# Walking through a nanobody interface with a DUF86 protein

Target, a DUF86 domain-containing protein from a Bacillota bacterium: MTPEEYTQTVKTFNEYLDRMNTAVEHICEDLQESDYQELNMTMPAVVEGLAWIYEAATEFVRLGKIEAGEFHSFEGLVGNLGEAMENHDYLLLHDLMEFELIPLLKRFKIVDDQIN

Starting binder, a 125-residue nanobody: QVQLVETGGGLVQTGGSLRLSCKASGRSINPYDMGWFRQAPGKERDFVAKISYNGRSTTYADSVKGRFTISRDNASNMVYLLMNNLKPEDTAVYYCAAELAVSPPNRRGNTPDYWGQGTQVTVSS

The site lay mostly on target helices. One stretch carried Y16, R19, T22 and H26, and another carried E38, M41, A45, E48 and W52. The binder's CDR1 met target R19, H26 and an acidic patch, CDR2 rested against R19 and T22, and CDR3 reached across both stretches. Numbering is sequential along each chain and follows no antibody scheme.

All structures and binding changes here were computed, not measured. Each step mutated the current lead, meaning the best design up to that point.

## CDR3 beside the target's glutamates

Adding Y114V to the binder was predicted to tighten binding. The tyrosine had hydrogen-bonded to target E38, whereas valine made no lasting contact. Elsewhere, binder V102 gained packing on target V46 and binder N106 on W52, while binder L100 and R107 lost theirs on T42 and E48. The benefit may therefore have come from CDR3 resettling. Y114V was carried forward.

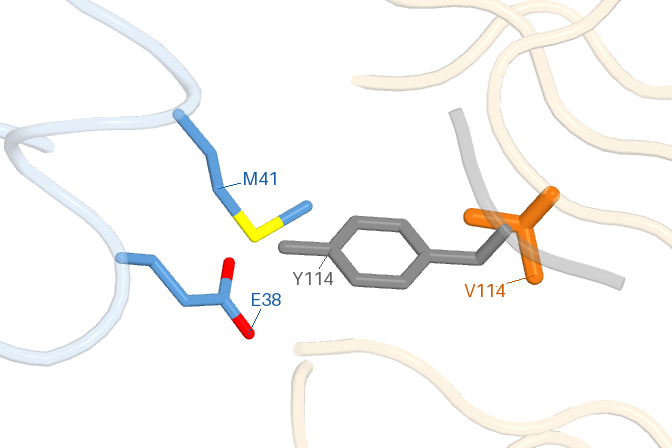
Y114V near target E38 and M41, with the old side chain gray, the new one orange and target residues blue. Dashes in these pictures mark polar contacts in a single prediction; a bond that most other predictions lack is treated as absent in the text.

Relative to the current lead, R107N made a poorer predicted binder. Both side chains only grazed target E48, so the contacts did not explain the loss. Removing a positive charge near that glutamate may have weakened a longer-range attraction.

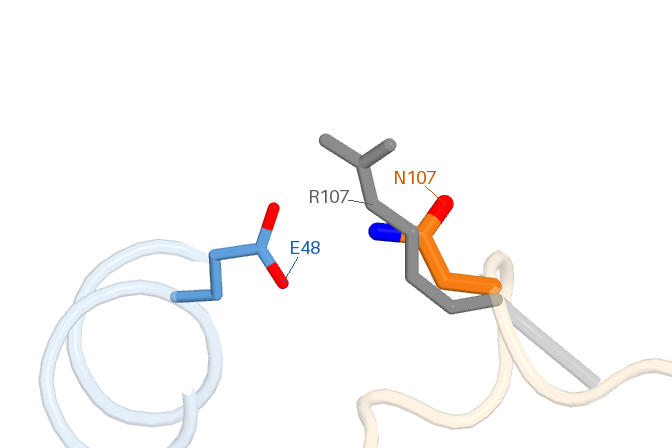
R107N beside target E48.

## CDR2 and the middle of CDR3

As I read the prediction, S52G was a large loss for binding. This CDR2 serine had merely brushed target R19, yet the glycine variant could not be placed reliably on the target. Glycine frees the backbone, so the serine may have helped hold the loop's shape.

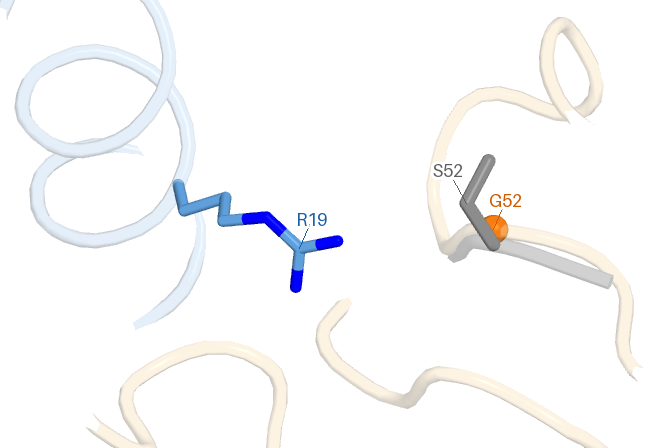
S52G beside target R19.

The next step, P105W, was a large computed regression from the current lead. Proline had nestled against target T12, Y16 and W52, and with tryptophan no dependable binding arrangement emerged. Proline's compact ring suits aromatic faces and restrains the backbone, and either property could have mattered.

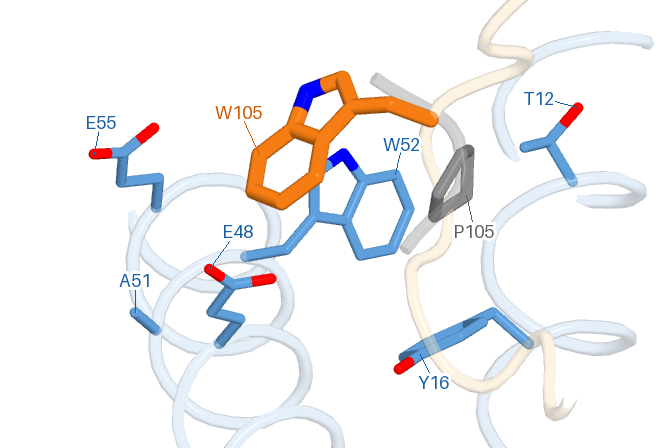
P105W laid onto the earlier design's pose, among target residues including T12, Y16 and W52.

With Y53W in place, the target was predicted to be engaged far worse than by the current lead. Tyrosine had lain against target R19 and T22, but the variant's position on the target was uncertain. Aromatic rings often pack well along arginine, yet aromatic character alone seemed insufficient here.

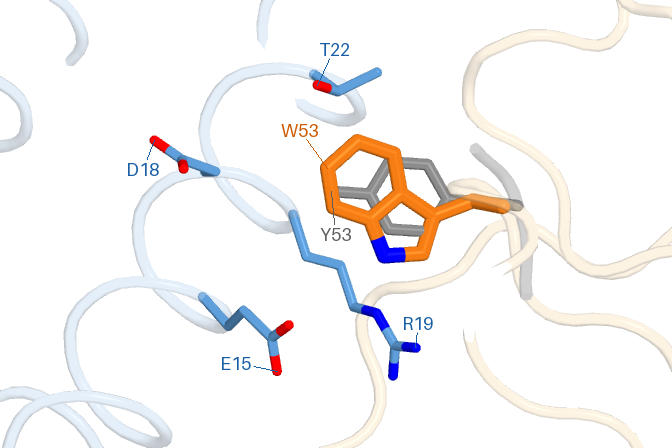
Y53W with target E15, D18, R19 and T22.

Once Y53Q/P105M was built in, the binder was expected to be a much looser partner. The mutations removed the tyrosine ring from target R19 and T22 and the proline ring from T12, Y16 and W52. No trustworthy pose resulted, and the loss could not be assigned to either mutation.

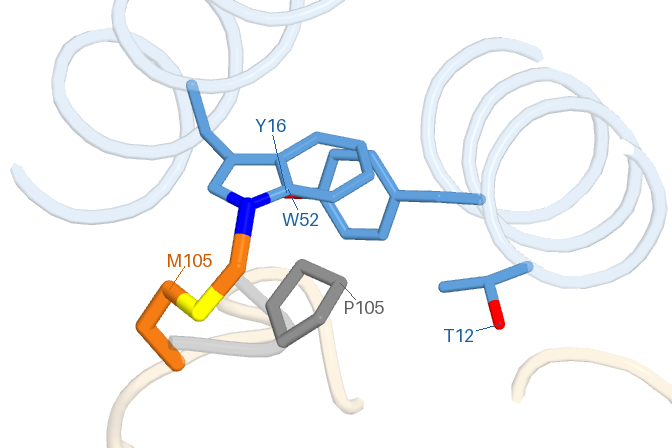
P105M with target T12, Y16 and W52.

Adding S103G was predicted to weaken binding greatly. Serine and glycine both only skimmed target Y16, although binder N106 lost its packing on target W52. A more flexible CDR3 may have presented its neighboring side chains less well. The current lead still carried only Y114V.

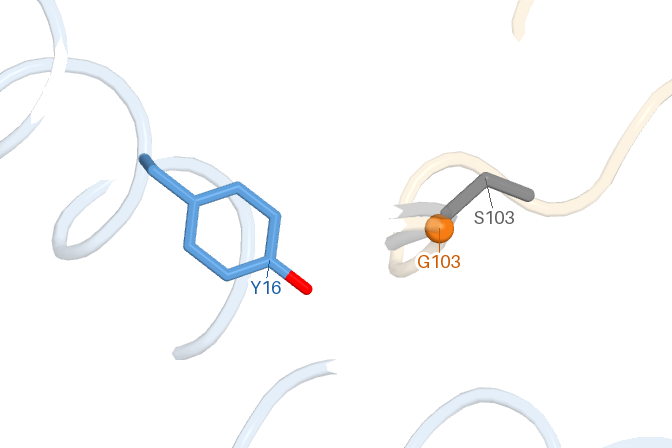
S103G beside target Y16.

## Around target H26, A45 and W52

Compared with the current lead, N30D/P104V made a better predicted binder. Binder D30 packed against target H26, which the asparagine had scarcely reached, and V104 kept proline's packing on target E48 and W52. Binder N106 came off W52, and binder R108 settled against target R19 despite their like charges.

Aspartate can pair favorably with histidine, and valine offers a compact nonpolar surface to tryptophan. Either could have helped, since neither mutation was tried alone. Both were carried forward.

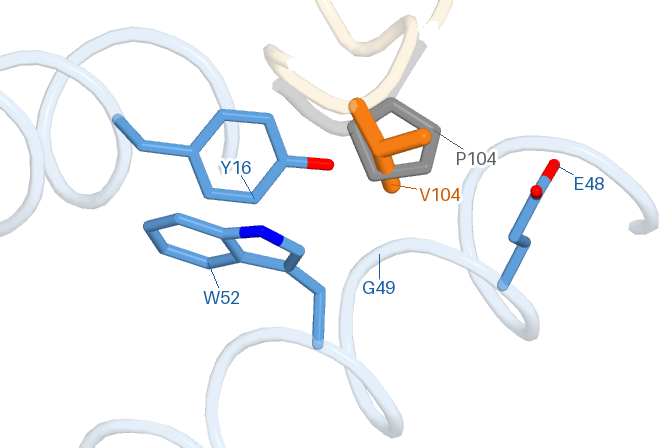
P104V with target Y16, E48, G49 and W52.

The way I saw it, S103Y was a predicted gain for binding. Where serine had hardly met target Y16, tyrosine packed on target A45. Binder R108 left target R19, easing a close approach of positive charges, while binder R107 gave up a salt bridge to E48.

Taken with the glycine result, this suggested that position 103 benefited from having a side chain, especially one able to cover nonpolar surface. S103Y joined the current lead.

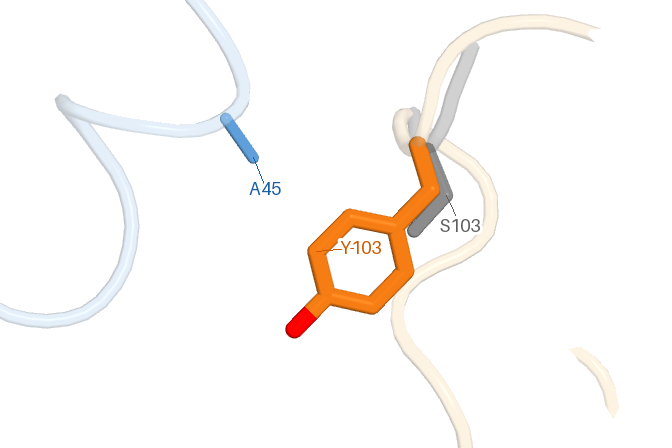
S103Y beside target A45.

## Target R19 and the aromatic patch

D33F came out as a large computed step back from the current lead. This CDR1 aspartate had formed a salt bridge with target R19. Phenylalanine still lay against the arginine but offered no opposite charge, so packing apparently could not replace the ion pair.

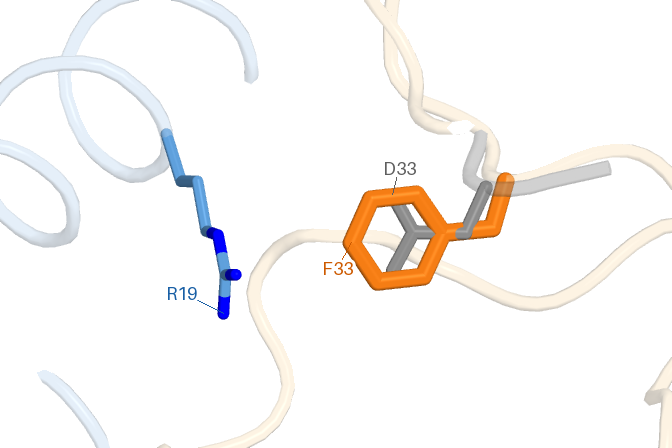
D33F beside target R19.

With P105Q in place, modelled engagement of the target was worse than with the current lead. Glutamine held none of proline's contacts with target T12, Y16 and W52, and binder L100 replaced binder Q1 against target M41. A flexible polar side chain seemed a poor substitute for the rigid ring.

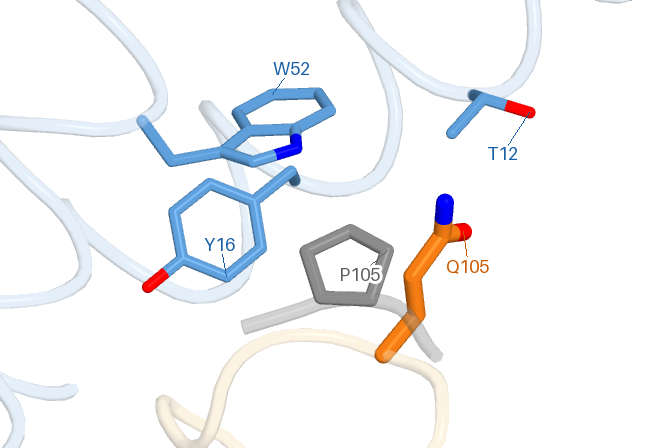
P105Q with target T12, Y16 and W52.

## Target H26 and the surface around M41

Engineering in D30T/L100V was expected to give the target a far looser partner. Threonine lost the aspartate's packing on target H26. Valine packed on target E38 and M41, whereas leucine had only grazed A45.

Binder Y32 gained hydrogen bonds to target H26 and E38, and binder Q1 shifted its backbone hydrogen bond from E38 to Q37. However, binder A101 and V102 lost their backbone hydrogen bonds to target R19 and Y16. Those CDR3 anchors may have outweighed the new contacts, though neither mutation could be singled out.

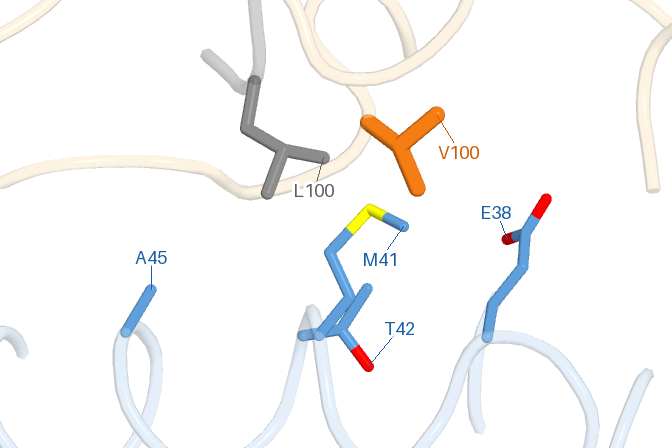
L100V with target E38, M41, T42 and A45.

Adding Y53W/L100M was predicted to make binding weaker. Tryptophan kept the packing on target R19 and T22 and extended it to D18, while methionine traded leucine's glancing touch on target A45 for packing on T42. The added contacts did not explain the decline. Y53W had already fared badly alone on an earlier lead, making it the likelier cause, but methionine's effect remained unknown.

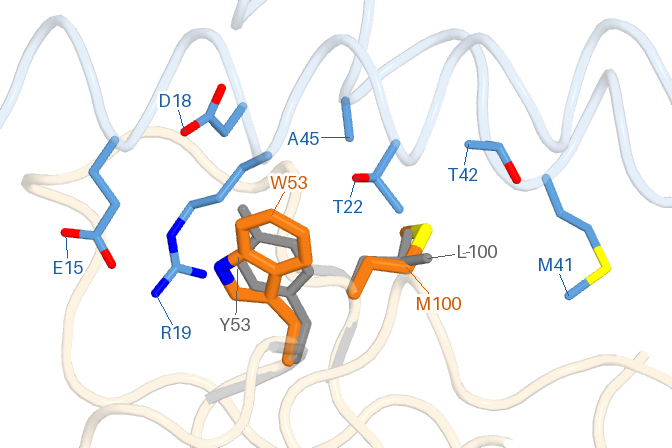
Y53W/L100M with target residues including D18, R19, T22, T42 and A45.

## CDR3 against target Y16 and W52

Relative to the current lead, P105T made a much poorer predicted binder. Proline's packing on target T12, Y16 and W52 disappeared, and a regained salt bridge from binder R107 to target E48 did not compensate. Threonine is close to proline in size, so excess bulk was unlikely to be the whole problem at this position.

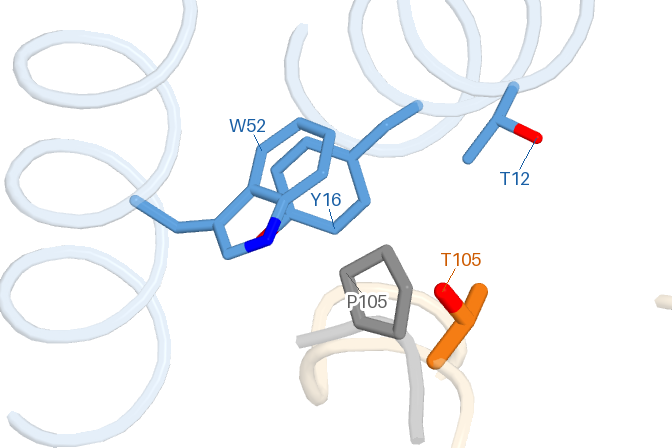
P105T with target T12, Y16 and W52.

To my eye, P105Y was a loss for predicted binding. Tyrosine found no stable contact where proline had met target T12, Y16 and W52, and binder V102 lost its packing on target V46. Aromatic and polar replacements had both fallen short, pointing toward proline's particular shape or backbone restraint.

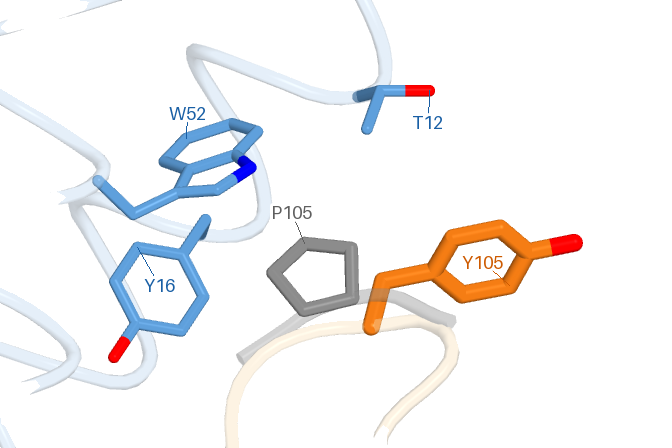
P105Y with target T12, Y16 and W52.

## CDR1 and CDR2 along target D18 to H26

S28A/Y53H registered as a computed regression from the current lead. Binder position 28 stayed at the fringe of target H26. Histidine preserved the packing on target R19 and T22 and added a hydrogen bond to D18, but binder R108 again pressed against the like-charged R19. That repulsion or the smaller ring may have cost more than the bond gave, although the two mutations were not separated.

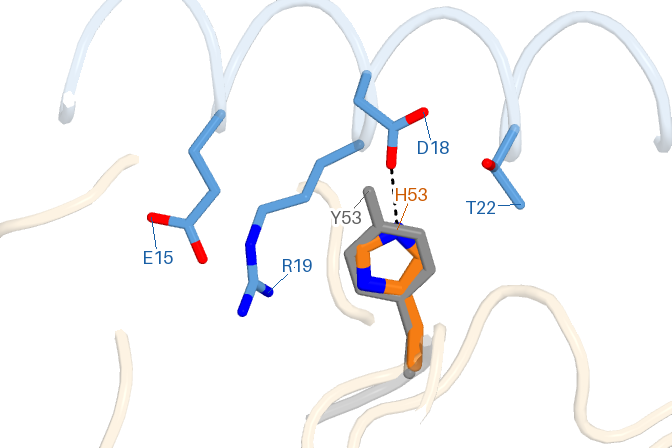
Y53H with target E15, D18, R19 and T22.

## The interface as a whole

The best design was N30D/S103Y/P104V/Y114V. It had a confidently modelled interface and was predicted to bind far better than the starting nanobody.

Its sequence: QVQLVETGGGLVQTGGSLRLSCKASGRSIDPYDMGWFRQAPGKERDFVAKISYNGRSTTYADSVKGRFTISRDNASNMVYLLMNNLKPEDTAVYYCAAELAVYVPNRRGNTPDVWGQGTQVTVSS

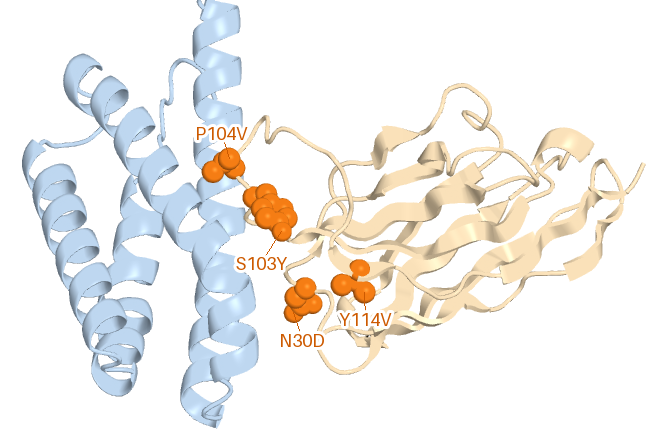
The whole final complex, with the target pale blue, the binder pale orange and the side chains of N30D/S103Y/P104V/Y114V as orange spheres.

The predictions favored a binder that surrounded target R19 with an acid at position 33, a tyrosine at 53 and a backbone hydrogen bond from A101. In CDR3, they favored compact nonpolar side chains: V102 on target M20, A23, A45 and V46, with its backbone bonded to Y16; V104 on E48 and W52; and P105 on T12, Y16 and W52. Tyrosine at binder position 103 added cover over target A45, and valine was preferred to tyrosine at 114.

Toward the edge, the best design set binder D30 and P31 against target H26, paired binder R27 with the target's own D30, and rested binder Q1 on target E38 and M41. These positions, like 101, 102 and 104, were never tested individually.

The predictions argued against glycine at binder positions 52 and 103, against trading the charge of D33 for a ring, and against replacing Y53, P105 or R107. They tended to favor keeping the anchors on target R19 and Y16 intact over collecting extra contacts elsewhere.